# Reshaping a nanobody's interface with a MerR family regulator

The starting design is a 123-residue nanobody modelled against a largely helical surface of a MerR family DNA-binding transcriptional regulator from Nocardiopsaceae.

Target sequence: MSGADLDIHPDMYATTGEAARLLGVSPSTLRRWARQGHVRHLTDPNGWRLYRGGDIDELNAALNEGREAAR

Starting nanobody: QVQLQESGGGLVQAGGSLRLSCAASERIRGLVSVGWFRQAPGREREFLAQILWRSGTAYYAESVKDRTTISRDNAKNTVYLEMNNLNADDTGIYFCAAGVVDPDDLDYMTRYWGQGTQVTVSS

Structure prediction before any mutation:
């Protein structure tokens, strides 16, 4: 559990906008990833996508590894 | 390019169990998750299970969750699928797939598939 931790509890859920902000990506990028099956989400009764904090943390760690490897 | 190799398929008797392996030849940078899918003849590829690489969090398709376990061995770059109480409907080609952040464009992710391993359940 090293590296930059996001400010979200692993068992809490975020909307697309909040998850995208936490990841440092645009909401459109995150929606694309969800459509392509790259990140899990729930759909609430109003149709809003909800992302689990722990899954956001996992994706963030993978993104940071990619940024470091590009050096 | 990421290369995945499934193993452990073959003929299994109904009521039996399978244990499949998905091994990468080297550590995959930007790996997010590894999943298992299967495809029966004439049907679409079906999601079975997924494990997030760093946390070890596992997700399962509802249809198989009661008899399926996904796990990982980080030292061996290997993910395993165990499934018990097999029946004829479990016959098919089983694939693993890795979800990976594209190192050349961090706005994109790529899914890499293994070639698949046949599982045949006899009665």
């Amino acid at each position: 559990m090293s590296g930059a931790d996001l400010d979200i509890h692993p068992d809490m859920y975020a909307t697309t906008g909040e998850a995208a902000r936490l990841l440092g990506v645009s909401p459109s990028t995150l929606r694309r990833w969800a459509r392509q099956g790259h990140v899990r989400h729930l759909t609430d009764p109003n149709g809003w996508r909800l992302y689990r904090g722990g899954d956001i943390d996992e994706l963030n760690a993978a993104l940071n590894e990619g940024r470091e490897a590009a050096r | 390019q990421v290369q995945l190799q499934e193993s452990g398929g073959g003929l299994v008797q109904a009521g039996g169990s399978l244990r499949l392996s998905c091994a990468a030849s080297e550590r995959i940078r930007g790996l997010v998750s590894v999943g298992w899918f299967r495809q029966a003849p004439g049907r679409e590829r079906e999601f079975l299970a997924q494990i997030l690489w760093r946390s070890g969090t596992a997700y399962y398709a509802e249809s198989v969750k009661d008899r399926t376990t996904i796990s990982r061995d980080n030292a061996k770059n290997t993910v395993y699928l165990e499934m018990n109480n097999l029946n004829a409907d479990d016959t098919g080609i089983y694939f693993c797939a890795a979800g990976v952040v594209d190192p050349d464009d961090l706005d994109y992710m790529t899914r890499y598939w293994g070639q698949g391993t046949q599982v045949t359940v006899s009665s």

Residues are numbered sequentially along each chain, not by an antibody scheme. Of the nanobody's three binding loops, CDR1 meets target Leu59, Ala62 and Glu65, while CDR2 gathers around target Asp55 and Glu58. CDR3 stretches from target Arg32, Trp33 and His38 across to Leu63, Gly66 and Arg67.

All structures and binding changes here are computed predictions, not measurements. Each candidate makes one or more substitutions in the running best, which begins as the starting nanobody.

## 1. Arginine 54 to tyrosine

In CDR2, Arg54 forms salt bridges with target Glu58 and Glu65, lies against Ala61 and Ala62, and makes a backbone hydrogen bond to Glu58. Compared with the running best, the tyrosine candidate shows a large loss of predicted affinity.

No reliable bound structure emerges. Tyrosine cannot supply a positive charge between the two glutamates, which is a likely cause.

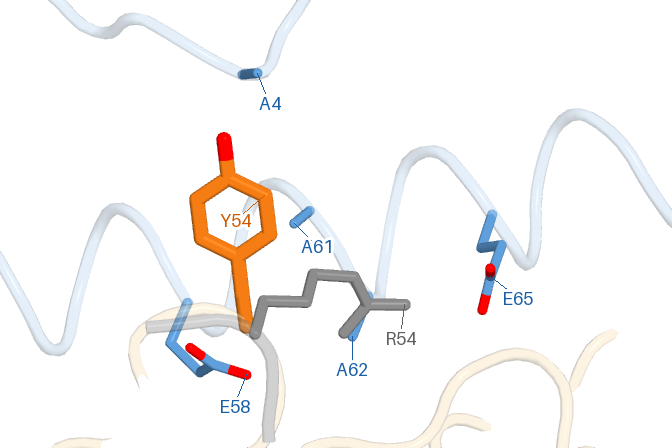
Arginine 54 to tyrosine beside target Ala4, Glu58, Ala61, Ala62 and Glu65, with the old side chain gray, the new one orange and target residues blue. Here and below, any dashes link polar atoms that lie close in one sampled model; the text counts only contacts that most of the models share.

## 2. Arginine 111 to tyrosine

Arg111 in CDR3 hydrogen-bonds to the backbone of target Gln36 and Gly37 and rests against His38. Engineered into the running best, tyrosine greatly loosens predicted binding.

The candidate cannot be placed with confidence. A rigid ring probably cannot reach those backbone atoms as the long, flexible arginine does.

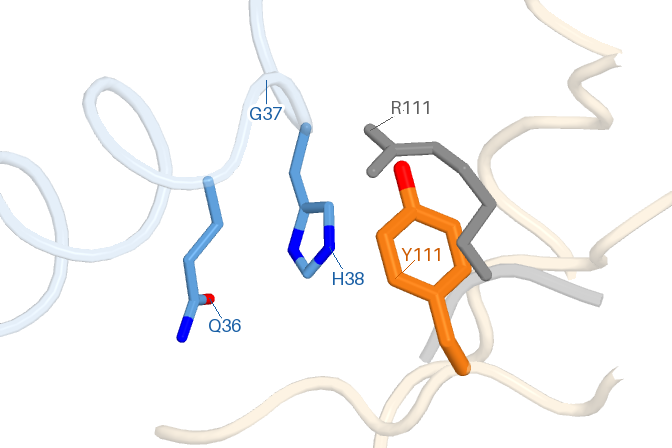
Arginine 111 to tyrosine, with target Gln36, Gly37 and His38.

## 3. Arginine 27 to asparagine and threonine 110 to histidine

Let's talk about a pair of substitutions. Arg27 in CDR1 forms a salt bridge with target Glu65, and Thr110 in CDR3 grazes target His38. Together, the changes badly hurt predicted binding.

The binding arrangement becomes uncertain. Either the missing charge or the bulkier histidine could be responsible.

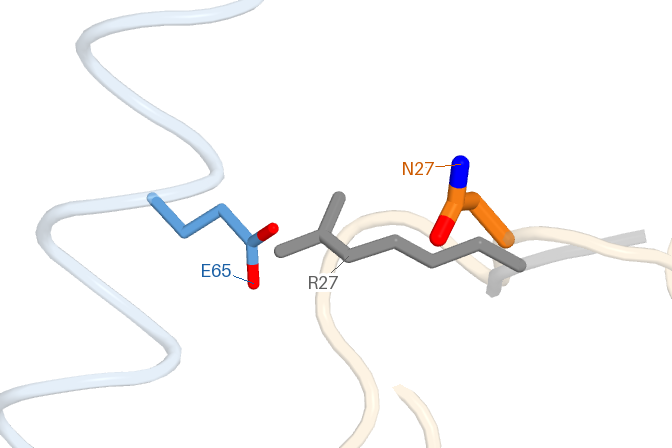
Arginine 27 to asparagine near target Glu65, with the candidate overlaid on the earlier design's pose.

## 4. Arginine 29 to leucine

Arg29 in CDR1 only brushes target Glu65 and Ala69. Relative to the running best, the leucine candidate gains predicted affinity and is carried forward.

Leu29 settles against target Glu65. The arginine makes no salt bridge there, so a compact side chain lying along the glutamate's carbons may use the position better.

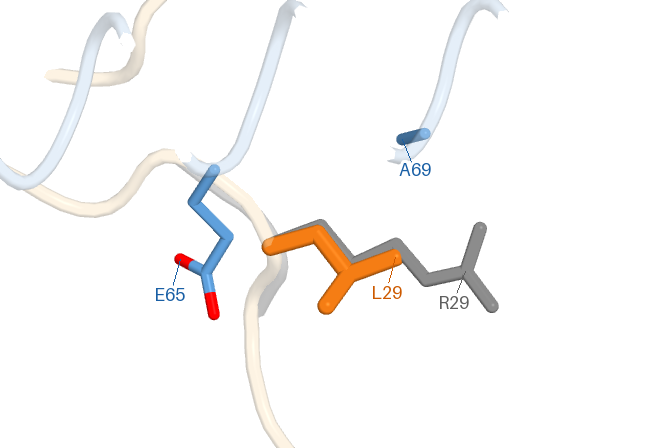
Arginine 29 to leucine, with target Glu65 and Ala69.

## 5. Threonine 57 to leucine

Thr57 in CDR2 has only glancing contact with target Arg52 and Asp55. Placed in the running best, leucine sharply weakens modelled binding.

Leu57 is just as peripheral, while elsewhere binder Asp107 loses its hydrogen bond and packing with target Thr29. The nanobody may shift, but the local contacts do not explain so large a loss.

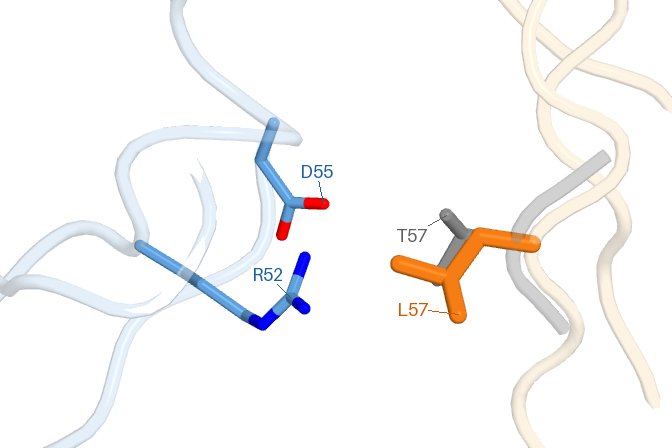
Threonine 57 to leucine, with target Arg52 and Asp55.

## 6. Glycine 99 to leucine

Consider leucine in place of Gly99, a CDR3 residue with no consistent target contact. It helps predicted binding, and Leu99 joins Leu29 in the running best.

The new side chain reaches target His38, plausibly filling space that glycine leaves empty. The gain comes even though binder Leu29 eases away from target Glu65, and binder Asp107 and Arg111 lose their hydrogen bonds to target Thr29 and Gln36, respectively.

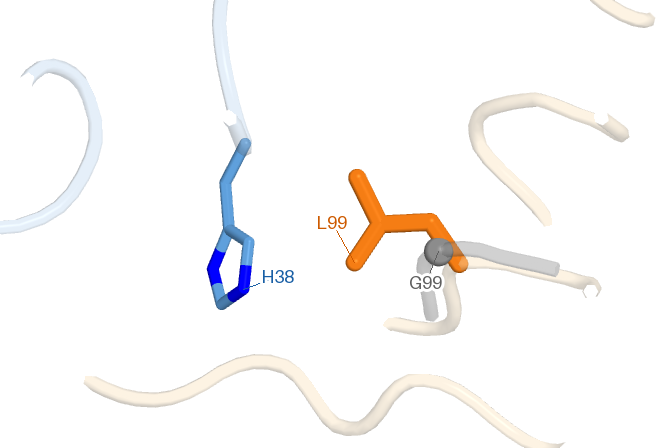
Glycine 99 to leucine, with target His38.

## 7. Leucine 106 to methionine

Leu106 in CDR3 lies over target Gly66 and Arg67. Against the running best, the methionine candidate shows essentially no change in predicted affinity, so leucine stays.

Met106 keeps those contacts and adds target Leu63, and binder Leu29 returns to target Glu65. Either hydrophobic side chain seems adequate, and extra contacts need not bring a gain.

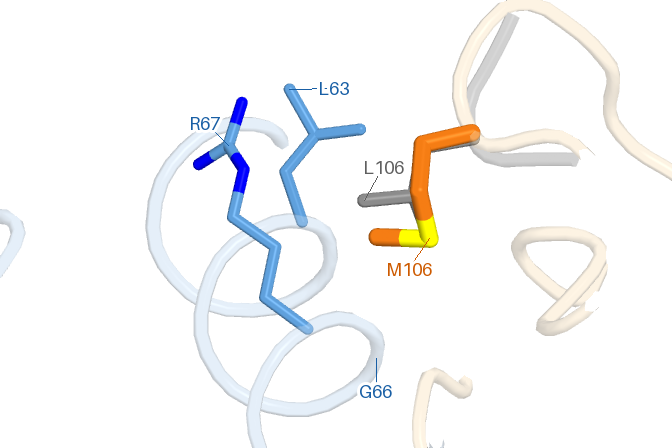
Leucine 106 to methionine, with target Leu63, Gly66 and Arg67.

## 8. Leucine 29 to arginine

In the running best, Leu29 now only skims target Glu65. Restoring arginine leaves predicted binding about the same, and leucine is retained.

Arg29 lightly brushes target Glu65, Glu68 and Ala69. Leucine's earlier advantage may depend on the close packing that fades when Leu99 is introduced.

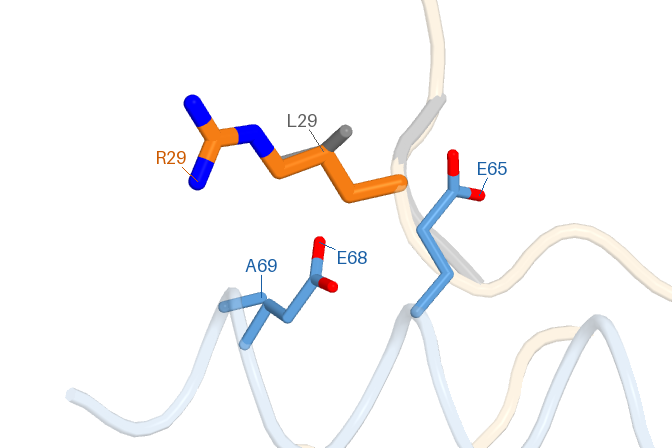
Leucine 29 to arginine, with target Glu65, Glu68 and Ala69.

## 9. Leucine 52 to phenylalanine

Let's look at phenylalanine in place of Leu52, which sits in CDR2 against target Asp55 and Glu58. It severely hurts predicted binding.

Phe52 touches the same residues, so the contacts alone offer no explanation. The larger, flat ring may fit poorly beside the hydrogen bonds CDR2 makes to these acids.

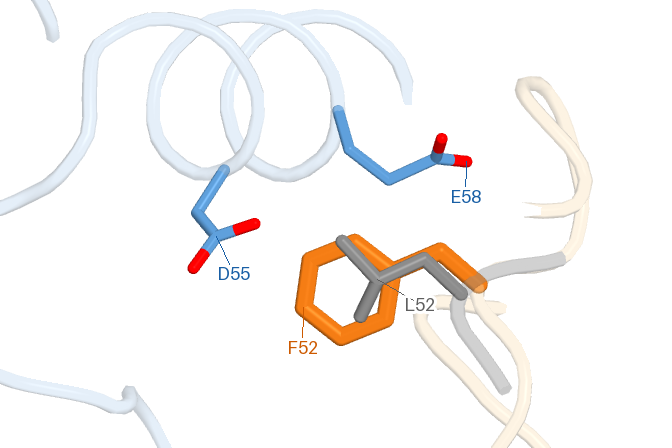
Leucine 52 to phenylalanine, with target Asp55 and Glu58.

## 10. Arginine 54 to isoleucine and leucine 106 to aspartate

Binder Arg54 pairs with target Glu58 and Glu65, while binder Leu106 covers target Gly66 and Arg67. Compared with the running best, the candidate carrying both substitutions loses predicted affinity.

Ile54 keeps the backbone hydrogen bond and still lies against target Glu58 and Ala61, but gives up the salt bridges and Ala62. Asp106 gains a salt bridge to target Arg67 but leaves Gly66, and binder Leu29 regains target Glu65. Losing arginine's charge is a plausible cause, as with Tyr54, though the two effects cannot be separated.

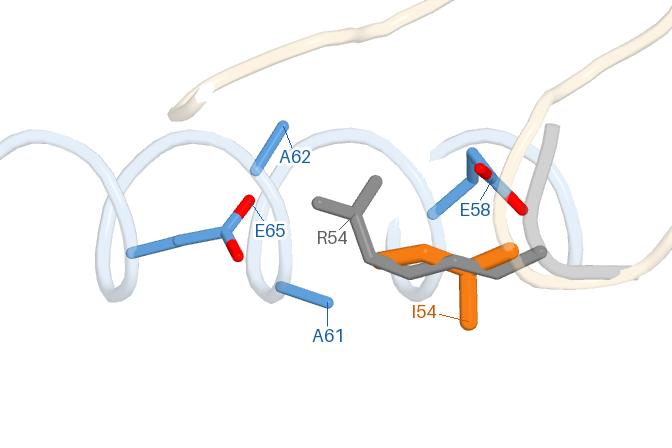
Arginine 54 to isoleucine, with target Glu58, Ala61, Ala62 and Glu65.

## 11. Tyrosine 59 to phenylalanine

Tyr59 in CDR2 rests on target Arg40 and Asp55 and hydrogen-bonds to the latter. Built into the running best, phenylalanine greatly loosens computed binding.

Phe59 retains only the contact with target Arg40. Since the side chains differ by just a hydroxyl group, its bond to target Asp55 appears important.

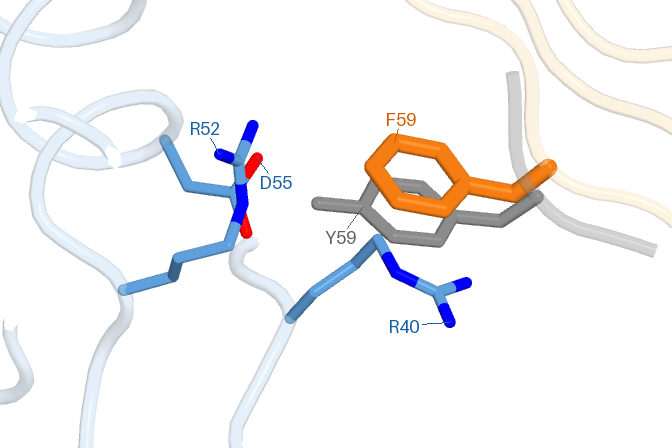
Tyrosine 59 to phenylalanine, with target Arg40, Arg52 and Asp55.

## 12. Leucine 99 to isoleucine and proline 103 to alanine

Take two CDR3 substitutions together. Leu99 leans on target His38, and Pro103 grazes target Gly66, Ala69 and Ala70. The pair makes no appreciable difference to predicted binding and is not kept.

Ile99 still meets target His38, while Ala103 just reaches target Ala70. Both positions seem to keep their roles, although opposing effects could cancel.

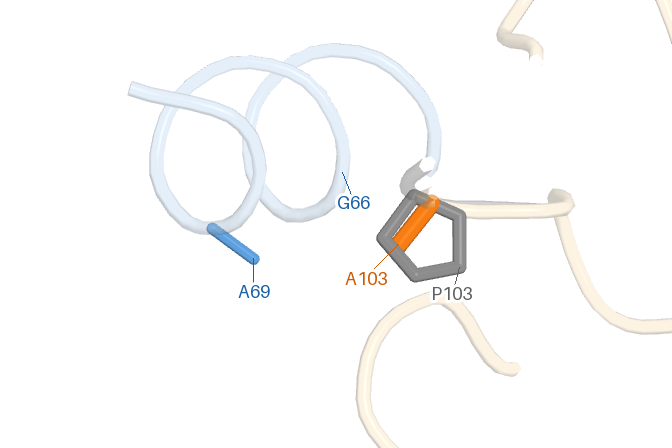
Proline 103 to alanine, with target Gly66 and Ala69.

## 13. Glycine 30 to glutamate

Gly30 in CDR1 makes a backbone hydrogen bond to target Glu65. Relative to the running best, the glutamate candidate shows a steep drop in predicted affinity.

There is no dependable bound structure to inspect. Glutamate probably crowds this close approach and may also repel target Glu65.

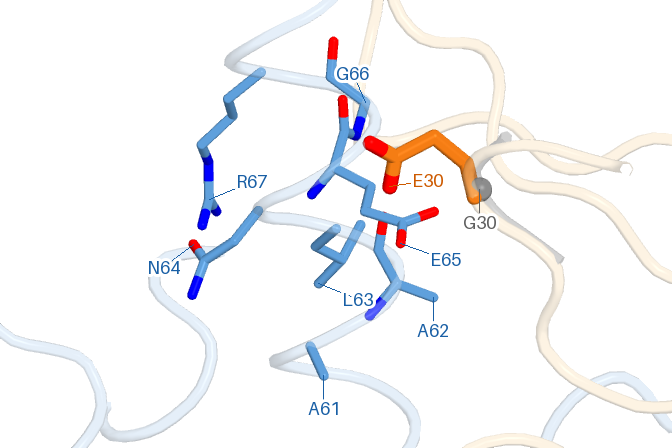
Glycine 30 to glutamate beside target Ala61 through Arg67, with the candidate overlaid on the earlier design's pose.

## 14. Proline 103 to leucine and methionine 109 to leucine

Binder Pro103 skims target Gly66, Ala69 and Ala70, while binder Met109 nestles among target Trp33, His38 and Leu59. Engineered into the running best, the two leucines tighten predicted binding, and both are carried forward.

Leu103 now rests on target Gly66, and Leu109 keeps methionine's partners. Binder Leu29 again lies against target Glu65, while binder Asp107 loses its packing with target Thr29. Better coverage of the helix or a neater fit near the tryptophan could explain the gain, but neither substitution can be credited alone.

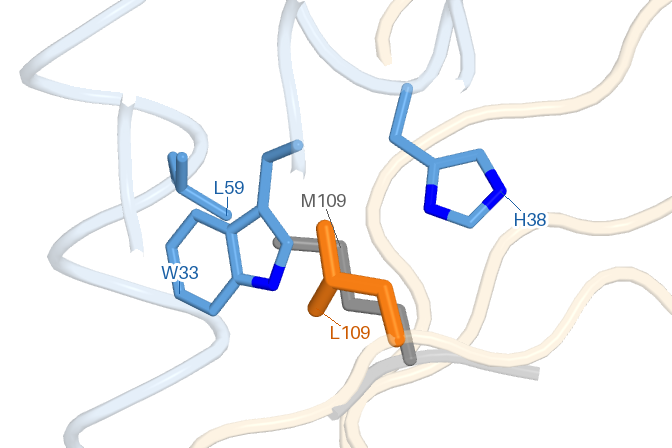
Methionine 109 to leucine, with target Trp33, His38 and Leu59.

## 15. Leucine 109 to phenylalanine

Let's talk about phenylalanine in place of binder Leu109, among target Trp33, His38 and Leu59. It hurts predicted binding.

Phe109 has the same partners, so no lost contact accounts for this. The site accommodates methionine and leucine, suggesting that the ring is too large or rigid.

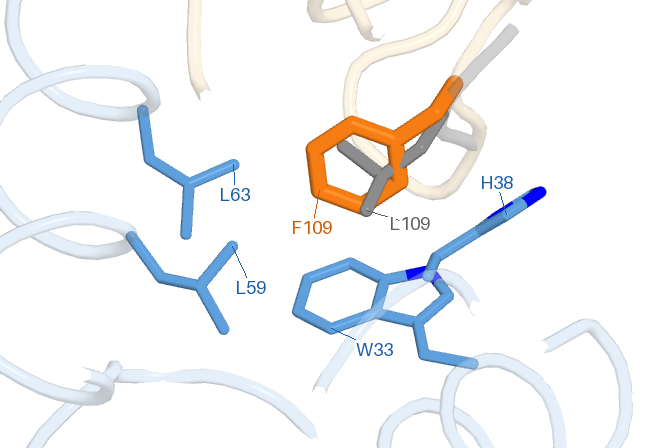
Leucine 109 to phenylalanine, with target Trp33, His38, Leu59 and Leu63.

## 16. Leucine 29 to arginine and leucine 103 to proline

Binder Leu29 and Leu103 sit against target Glu65 and Gly66, respectively. Compared with the running best, the candidate restoring both original residues loses predicted affinity.

Arg29 only grazes target Glu65, and Pro103 makes no lasting contact. At least one of these leucines therefore seems to contribute, though this pairing cannot show which.

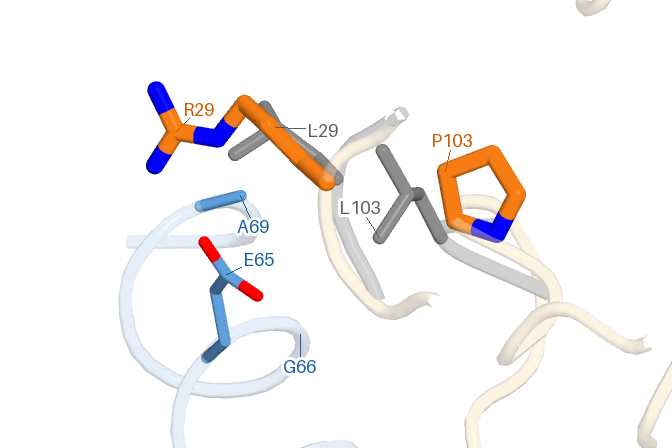
Leucine 29 to arginine and leucine 103 to proline, with target Glu65, Gly66 and Ala69.

## 17. Leucine 103 to tyrosine

Binder Leu103 covers target Gly66, where the lack of a side chain exposes the helix backbone. Introduced into the running best, tyrosine loosens modelled binding.

Tyr103 touches target Gly66 and also Ala69, so the contacts do not explain the loss. Leucine may simply match this shallow surface better.

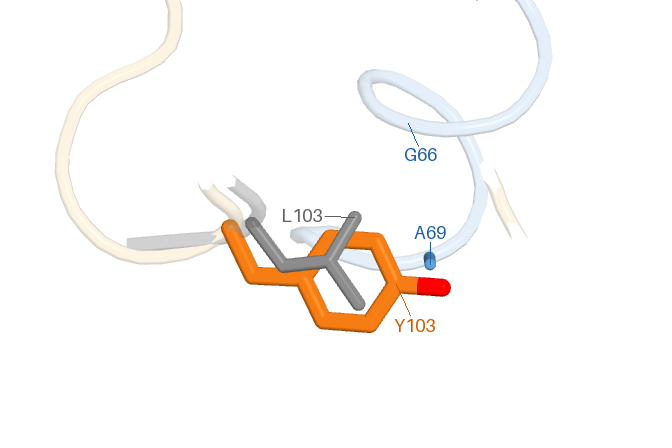
Leucine 103 to tyrosine, with target Gly66 and Ala69.

## 18. Leucine 106 to proline

Consider proline in place of binder Leu106, which lies over target Gly66 and Arg67. It hurts predicted binding.

Pro106 makes no consistent contact. Binder Val101 and Leu103 pick up target Gly66 and Arg67, respectively. At target Arg32, binder Asp107 trades its backbone hydrogen bond for packing, and binder Tyr108 loses its contact. Proline's constrained backbone probably reshapes CDR3.

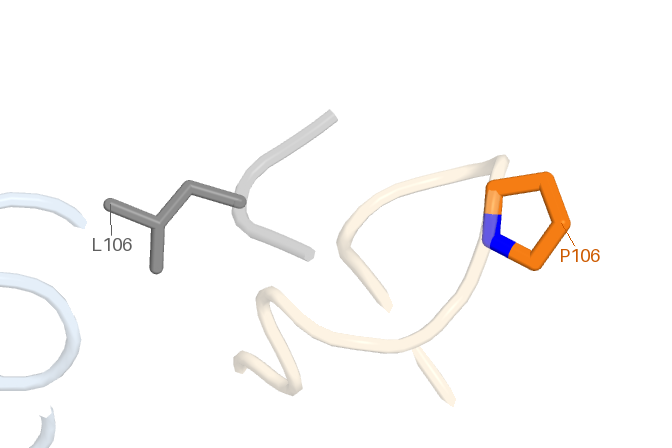
Leucine 106 to proline, with the old binder overlaid on the new pose and no target residue close enough to draw.

## The resulting design

The overall best is candidate 14, carrying arginine 29, glycine 99, proline 103 and methionine 109 each changed to leucine. Its predicted binding is far better than the starting design's, and its interface is modelled with confidence.

Final nanobody: QVQLQESGGGLVQAGGSLRLSCAASERILGLVSVGWFRQAPGREREFLAQILWRSGTAYYAESVKDRTTISRDNAKNTVYLEMNNLNADDTGIYFCAALVVDLDDLDYLTRYWGQGTQVTVSS

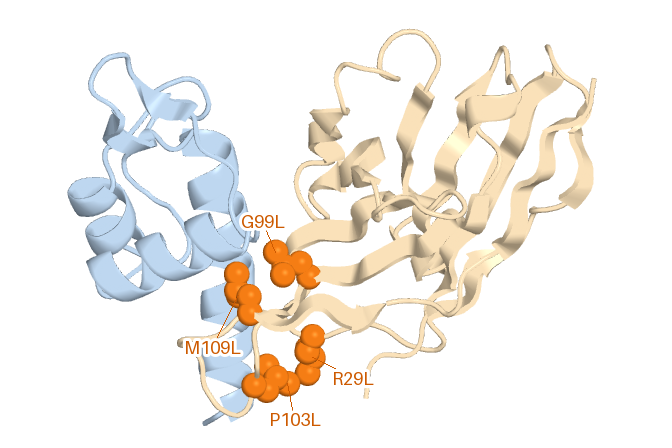
The final complex, with the target pale blue, the binder pale orange and side chains that differ from the start as orange spheres.

## What this target wants from a binder

The predictions favor polar partners for the target's acidic helix: binder Arg54 between target Glu58 and Glu65, the Tyr59 hydroxyl at target Asp55, and tiny Gly30 beside target Glu65. Binder Arg27, Trp53 and Ser55 share this network, though none is tested alone. Binder Arg111 is favored beside the target loop at Gly37.

Around these anchors, the predictions favor medium-sized, nonaromatic hydrophobic side chains: binder position 99 against target His38, 109 among target Trp33, His38 and Leu59, and 103 and 106 over target Gly66. Leucine at binder position 29 helps in some settings.

They argue against aromatic rings at binder positions 52, 54, 103, 109 and 111, glutamate at 30, leucine at 57 and proline at 106. The favored approach adds well-fitting packing where contact is thin while preserving the main polar anchors.